# Tuning an antibody Fv against a bacterial nucleotidyltransferase domain protein

The target is a bacterial protein containing a nucleotidyltransferase domain, and the sequence here may be just one domain of it. The site spans helices, loops and a short stretch of strand, mixing charged and hydrophobic side chains.

Target sequence: MAADLKTISETIKNYANDVRHVMPVDKVILFGSYAKGTATEQSDIDICFFLQSFLGKRRVDILYELLELTHKYKGVYFEPTVFPTEEIERGNPFVQEILRTGIEL

Starting Fv: VH: QVQLVQSGAEVKKPGSSVKVSCKASGGTFNTYYLSWVRQAPGQGLEWMGRIWLSLGSTNYAQKFQGRVTITADKSTSTAYMELSSLRSEDTAVYYCARRQSLPLYYGGVYVMAVWGQGTAVTVSS VL: DIQMTQSPSSLSASVGDRVTITCRASQSIYNLLSWYQQKPGKAPKLLIYAASNLQSGVPSRFSGSGSGTDFTLTITSLQPEDFATYYCQQYFKPPYTFGQGTKVEIK

Predicted starting complex, target first:
Amino acid sequence: MAADLKTISETIKNYANDVRHVMPVDKVILFGSYAKGTATEQSDIDICFFLQSFLGKRRVDILYELLELTHKYKGVYFEPTVFPTEEIERGNPFVQEILRTGIEL
Amino acid sequence: QVQLVQSGAEVKKPGSSVKVSCKASGGTFNTYYLSWVRQAPGQGLEWMGRIWLSLGSTNYAQKFQGRVTITADKSTSTAYMELSSLRSEDTAVYYCARRQSLPLYYGGVYVMAVWGQGTAVTVSS
Amino acid sequence: DIQMTQSPSSLSASVGDRVTITCRASQSIYNLLSWYQQKPGKAPKLLIYAASNLQSGVPSRFSGSGSGTDFTLTITSLQPEDFATYYCQQYFKPPYTFGQGTKVEIK
């Protein structure tokens, strides 16, 4: 893994942009240890995508595609998650914590 | 049922800035996106950018990046679009638009179902 | 940016006619397309969202179809109030571009 947040930030932004090219992404939030500055070499990169539409696919199929897009990034461990954009204002506690503590990309 | 009422027409000189307001009434203001769209005389519609009203985050078309600022004031239920370094090409009617009030189960948050009446901005020397 | 190309740019029609307007995206936008109607001096009015869903309060003579890159707005029996300019808009990814418009005029 890259040694500092500046180097890893470029990798994270590149992954987020890969997803933006193939899915209707509204918002991308980096959260967890990388957002808090407590990440280690073995830490997963927790990243949440909010999509305006799942395009008729099941959530698990979207997650599979998000994971497939991580394969070109060697030496880092992405842990993607996804919600519909509507979830942001529905009061979901997990989503609200991500929004509160995360870094928008 | 939400209505969007925009500020009045403006005449501006090149190089100055304009700030257009968009006030929501009759419905929930602080939910999802509000977009700004402009239309030059005799031309089509051009998307400028959006703000997530509850979160304050913005996205701008690259053409306007660096010149446009979109903000919102929750306490007055008003969104603003400010365009700086005005040129004659910026002469247009400027619209704000957003989704309908709840429920949200169709069309998603980008469907611009509610439009302001438009604000004519003329840039001339 | 995703280019949206409408066809035709204008057309003349009579009350009662069936009118078809097409919109083509430069890449797949799935079904993330809206249609708007605009009359002179007025703000646009949403007609169709998600390619085929009729907005509340819009007459059933309006319909939309298509997915991917090719989309169609159809008016099955043109009424006097339907003479306007029609725009498609993609909302798959920013900037959320519009087509150049199709003006429907009385013959």

H: and L: mark the antibody's heavy and light chains, and unprefixed residues belong to the target. Numbering is sequential along each chain. The structures and binding verdicts all come from computation, not experiment. Each trial makes one mutation in the parent sequence, meaning the best design so far.

## 1. H:T31→G

H:T31, in CDR-H1, has no steady contact with the target. Changing it to glycine is predicted to impair binding, so the starting design remains the parent sequence. The variant cannot be placed reliably on the target. Lost contacts don't explain this, though glycine may make the loop too flexible.

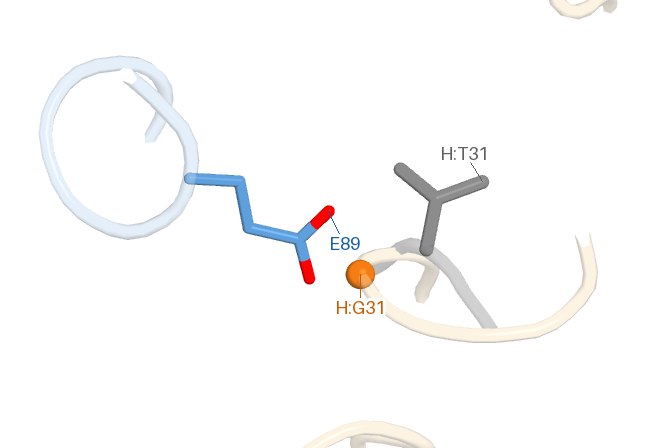
H:T31→G near E89, overlaid on the parent's pose, with the old side chain in gray, the new residue in orange and the target in blue. These views use one predicted model apiece and draw its polar contacts as dashes; some don't hold up in repeat predictions, and the text doesn't count them.

## 2. L:L32→V

L:L32, in CDR-L1, rests against P24 and L55, both in target loops. Valine scores far below the parent sequence and is dropped. No convincing binding mode emerges. Being shorter and branched close to the backbone, valine probably cannot fill this hydrophobic spot as leucine does.

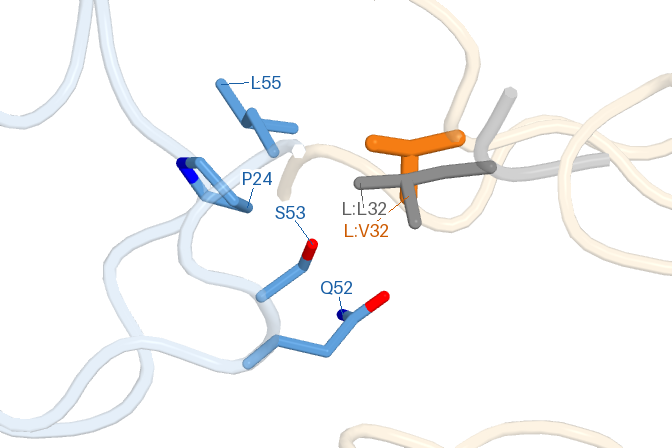
L:L32→V beside P24, Q52, S53 and L55.

## 3. H:T31→R

The same noncontacting threonine now becomes arginine. This is predicted to be tolerated, without a gain, and is not kept. The arginine only grazes E89. Elsewhere, H:Y33 hydrogen-bonds to D26, H:R99 forms a salt bridge with E86, and H:W52 trades packing on K27 for E89. The new charge probably engages the glutamate too loosely to help.

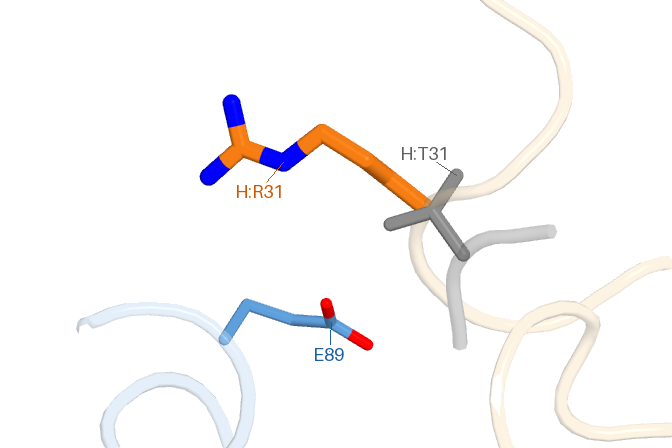
H:T31→R near E89.

## 4. H:Y110→Q

H:Y110, in CDR-H3, hydrogen-bonds to D26 and lies against D26 and Q52. Glutamine is predicted to improve binding and joins the parent sequence.

It keeps only the contact with Q52. However, H:T31 and H:W52 now pack against E89 and H:R99 pairs with E86, while H:W52 leaves K27. A slimmer polar side chain may let the heavy chain settle better. Similar shifts brought no gain in trial 3, though, so they are an incomplete explanation.

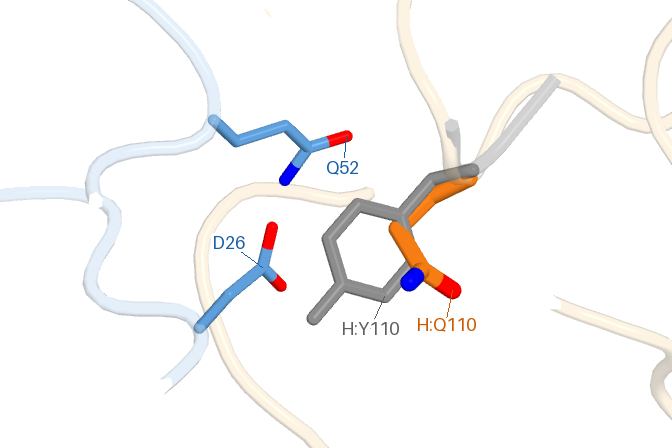
H:Y110→Q with D26 and Q52.

## 5. L:F92→E

L:F92, in CDR-L3, covers V22, M23 and P24, where a target helix runs into a loop. Glutamate is predicted to diminish binding sharply and is discarded. The modelled complex has no dependable arrangement. The likely cost is twofold: a broad hydrophobic contact disappears, and a charge that prefers water faces a nonpolar surface.

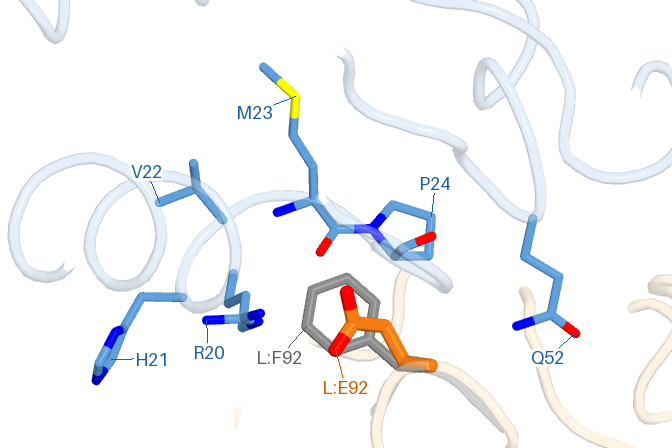
L:F92→E overlaid on the parent's pose, alongside R20 through P24 and Q52.

## 6. L:L32→K

In the current parent sequence, L:L32 touches S53 as well as P24 and L55. With lysine here, the design scores far below the parent, so leucine stays. The variant's position on the target is uncertain. Lysine has a long hydrocarbon stem, but none of these neighbors offers an opposite charge for its tip.

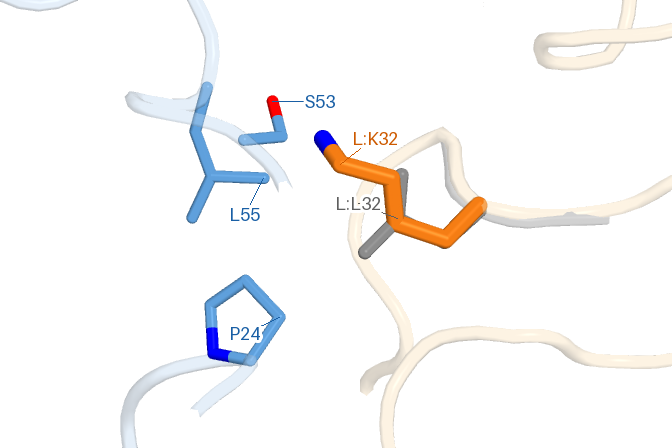
L:L32→K overlaid on the parent's pose, with P24, S53 and L55.

## 7. L:L32→F

Next, phenylalanine takes the leucine's place against P24, S53 and L55. The mutation is predicted to be severely damaging and is rejected. Again there is no trustworthy model of the complex. With smaller, charged and aromatic replacements all faring badly, this spot seems to need leucine's shape as well as its hydrophobicity.

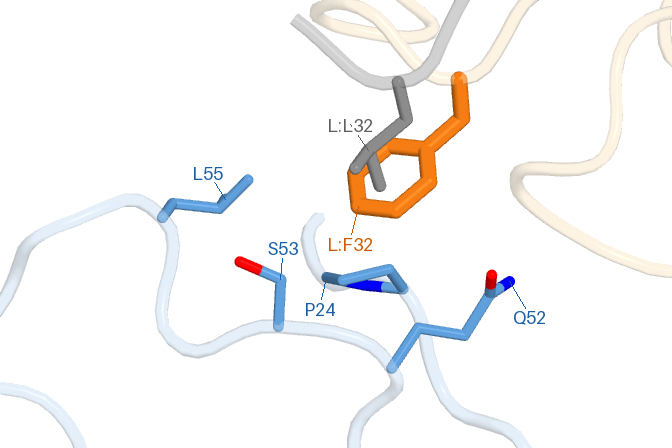
L:L32→F beside P24, Q52, S53 and L55.

## 8. H:S57→K

H:S57, in CDR-H2, hydrogen-bonds to K27 on a target strand. Lysine is predicted to impair binding heavily, and the serine stays. The lysine does form a salt bridge with E104, but the bond to K27 is gone. Placing another positive charge near K27 probably costs more than an exposed ion pair returns.

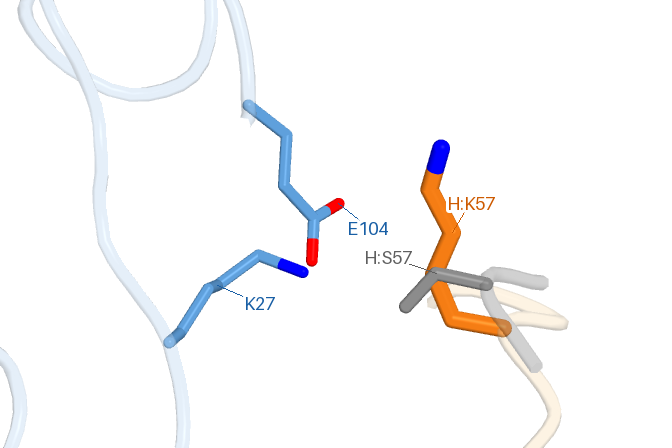
H:S57→K with K27 and E104.

## 9. L:Y91→P

L:Y91, in CDR-L3, packs against Q52 and hydrogen-bonds to it through the backbone. Proline scores about level with the parent sequence and is not adopted.

The backbone bond survives, suggesting that it matters more than the ring. The heavy chain also adjusts: H:R99 switches its salt bridge from E86 to D26 and touches Q52, H:V109 meets S53, and H:Y32 loses its packing on E86 and E89. These changes may roughly cancel.

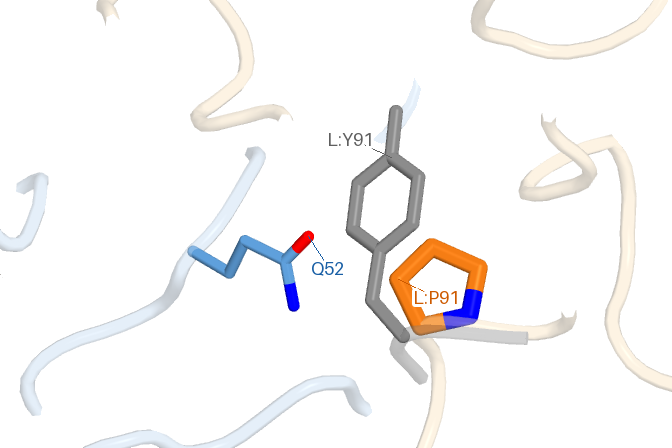
L:Y91→P next to Q52.

## 10. H:Y32→F

H:Y32, in CDR-H1, lies against the helical residues E86 and E89. Removing its hydroxyl leaves predicted binding essentially unchanged, so the parent sequence stands.

Phenylalanine keeps both contacts, adds T85 and makes a backbone hydrogen bond to E89. H:Y33 gains a bond to D26, and H:W52 shifts its packing from E89 to K27. Meanwhile, H:T31 loses E89 and H:S57 loses K27. The ring appears to be enough here.

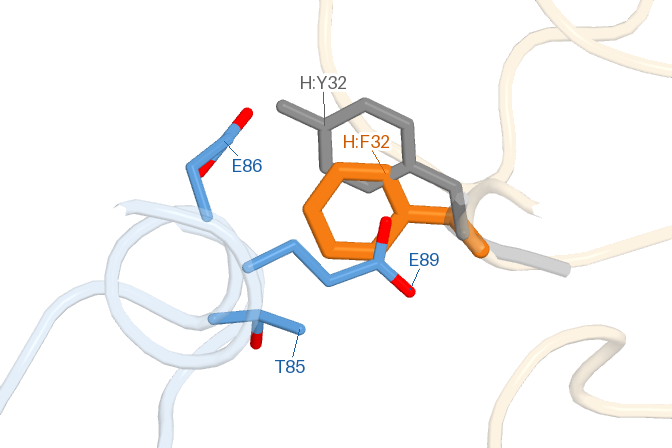
H:Y32→F against T85, E86 and E89.

## 11. L:K93→R

L:K93, in CDR-L3, only brushes R20 and H21. Arginine is predicted to boost binding and is carried forward with H:Y110→Q. It skims the same residues just as lightly and keeps the positive charge, so the contacts don't account for the gain.

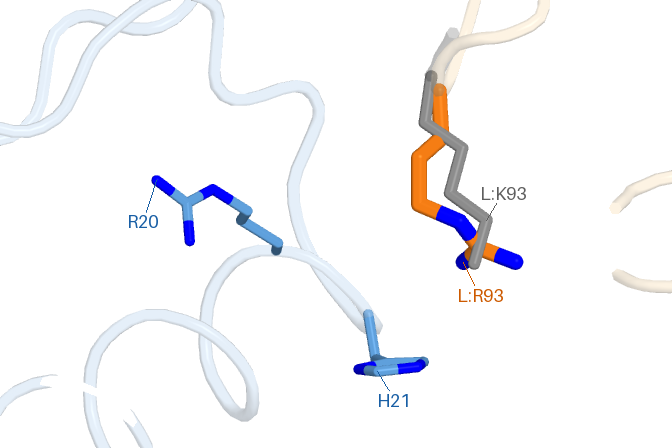
L:K93→R near R20 and H21.

## 12. H:V109→S

H:V109, in CDR-H3, sits against T85 and E86. Serine is predicted to be tolerated but no better, so valine remains. The serine hydrogen-bonds to D26 and, through its backbone, to Q52. H:Q110, which bonds to D26 in the current parent sequence, loses that interaction. In effect D26 changes partners, and the new polar contacts seem only to offset what is given up.

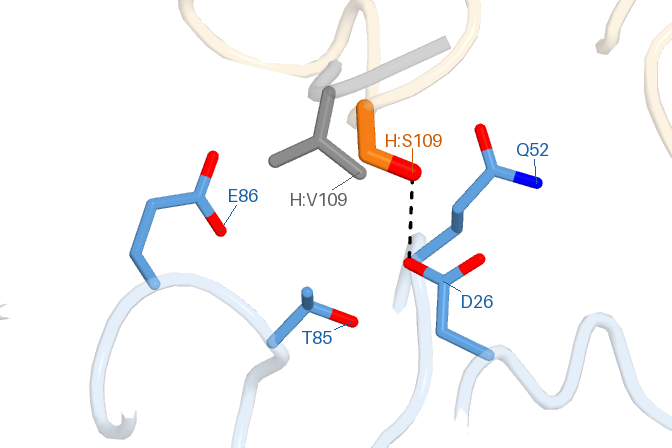
H:V109→S among D26, Q52, T85 and E86.

## 13. L:F92→E

This mutation returns in a parent sequence that now carries L:R93, with the phenylalanine covering H21 as well as V22, M23 and P24. The variant scores far below the parent and is set aside. Once more it finds no reliable placement. The neighboring arginine apparently cannot compensate for swapping a hydrophobic ring for a charge.

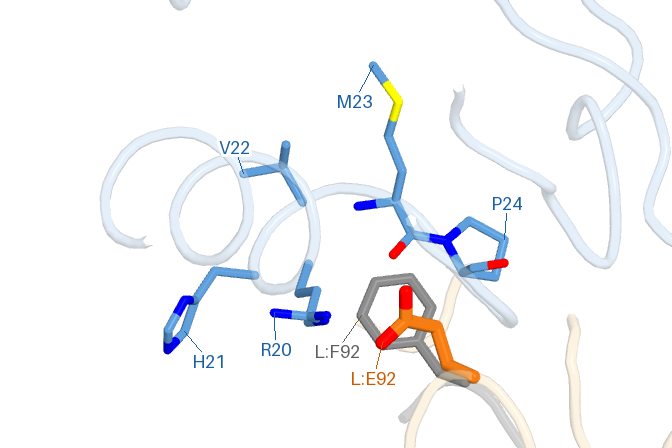
L:F92→E overlaid on the parent's pose, facing R20 through P24.

## 14. L:Y30→R

L:Y30, in CDR-L1, leans on L55. Arginine is predicted to be highly damaging and is not retained. The way this variant sits on the target is unresolved. A plausible reason is that a long, charged side chain is unwelcome beside the hydrophobic surface around L55.

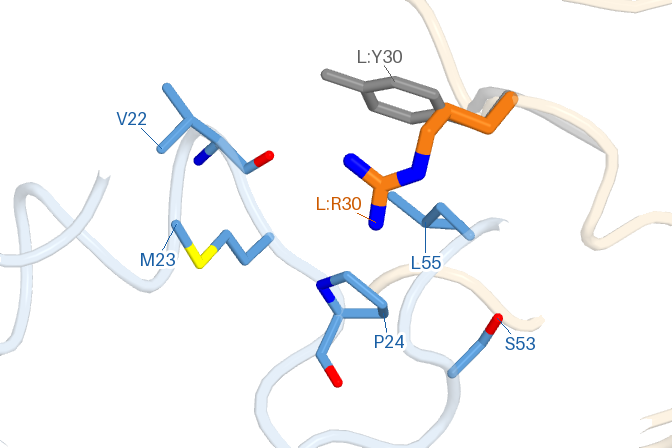
L:Y30→R overlaid on the parent's pose, with V22, M23, P24, S53 and L55.

## 15. H:Y33→F

H:Y33, in CDR-H1, packs against D26. Phenylalanine is predicted to be advantageous and enters the parent sequence.

The ring now touches T85 too. H:W52 gains packing on D26 and K27 while giving up packing on E89, and the salt bridge from H:R99 to E86 is lost. The hydroxyl makes no hydrogen bond to the target in the parent, so removing it may spare the cost of burying a polar group and let both rings sit closer.

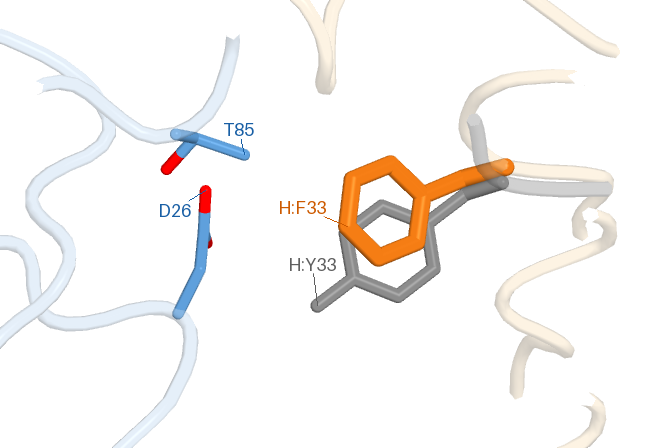
H:Y33→F with D26 and T85.

## 16. L:Y30→G

The tyrosine resting on L55 now loses its whole side chain. Glycine scores about the same as the parent sequence and is not taken up. It hardly reaches L55. L:L32 picks up S53, while H:F33 loses D26 and H:S57 loses its bond to K27. The ring looks dispensable, which suggests that the trouble in trial 14 comes from what arginine adds.

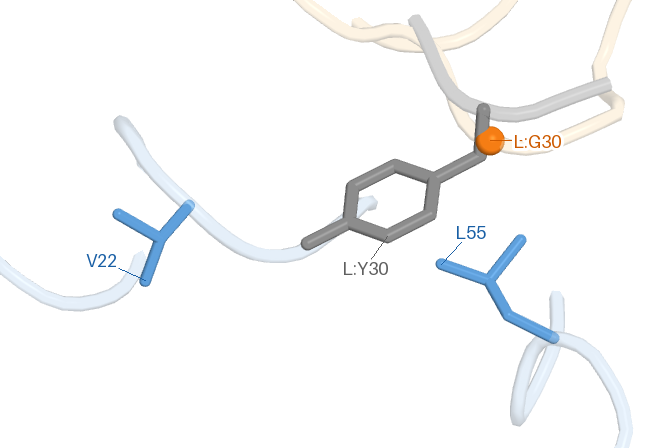
L:Y30→G near V22 and L55.

## 17. H:S54→H

H:S54, in CDR-H2, hydrogen-bonds to E89. Histidine is predicted to diminish binding greatly, so serine is retained. The histidine rests on E89 without that bond, and packing is lost between H:T31 and E89, H:F33 and T85, and H:W52 and D26. The larger ring probably pushes the neighboring loops off the surface.

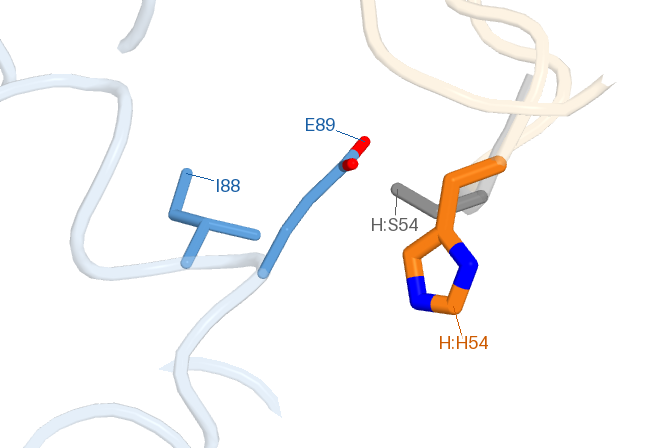
H:S54→H beside I88 and E89.

## The resulting design

The best design carries H:Y33→F, H:Y110→Q and L:K93→R. It scores far above the starting Fv, and its interface is predicted with confidence.

Final Fv: VH: QVQLVQSGAEVKKPGSSVKVSCKASGGTFNTYFLSWVRQAPGQGLEWMGRIWLSLGSTNYAQKFQGRVTITADKSTSTAYMELSSLRSEDTAVYYCARRQSLPLYYGGVQVMAVWGQGTAVTVSS VL: DIQMTQSPSSLSASVGDRVTITCRASQSIYNLLSWYQQKPGKAPKLLIYAASNLQSGVPSRFSGSGSGTDFTLTITSLQPEDFATYYCQQYFRPPYTFGQGTKVEIK

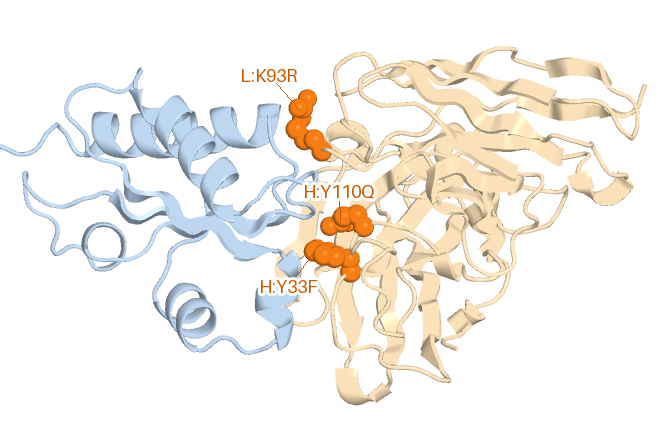
The whole final complex, with the target in pale blue, the Fv in pale orange and the side chains that differ from the start as orange spheres.

## What this target wants from a binder

On the light chain, the predictions favor well-fitted hydrophobic side chains: phenylalanine at L:92 over H21 through P24, and leucine at L:32 against P24 and L55. Avoid glutamate at L:92, arginine at L:30, and valine, lysine or phenylalanine at L:32. Arginine is favored over lysine at L:93, for unclear reasons.

On the heavy chain, they favor small hydrogen-bonding residues, with H:S54 meeting E89 and H:S57 meeting K27. Bulkier replacements fare badly, even one that adds a salt bridge. H:W52, never mutated here, spans D26, K27, T85 and I88 and bonds to E89. Phenylalanine suits H:33, against D26 and T85, and glutamine suits H:110, beside D26 and Q52.

There is more freedom at H:32, H:109, L:91 and L:30, which accept phenylalanine, serine, proline and glycine respectively with little predicted change. H:31 tolerates arginine, but glycine is best avoided there. Overall, the predictions favor preserving the hydrophobic anchors and the serine hydrogen bonds while making modest changes around them.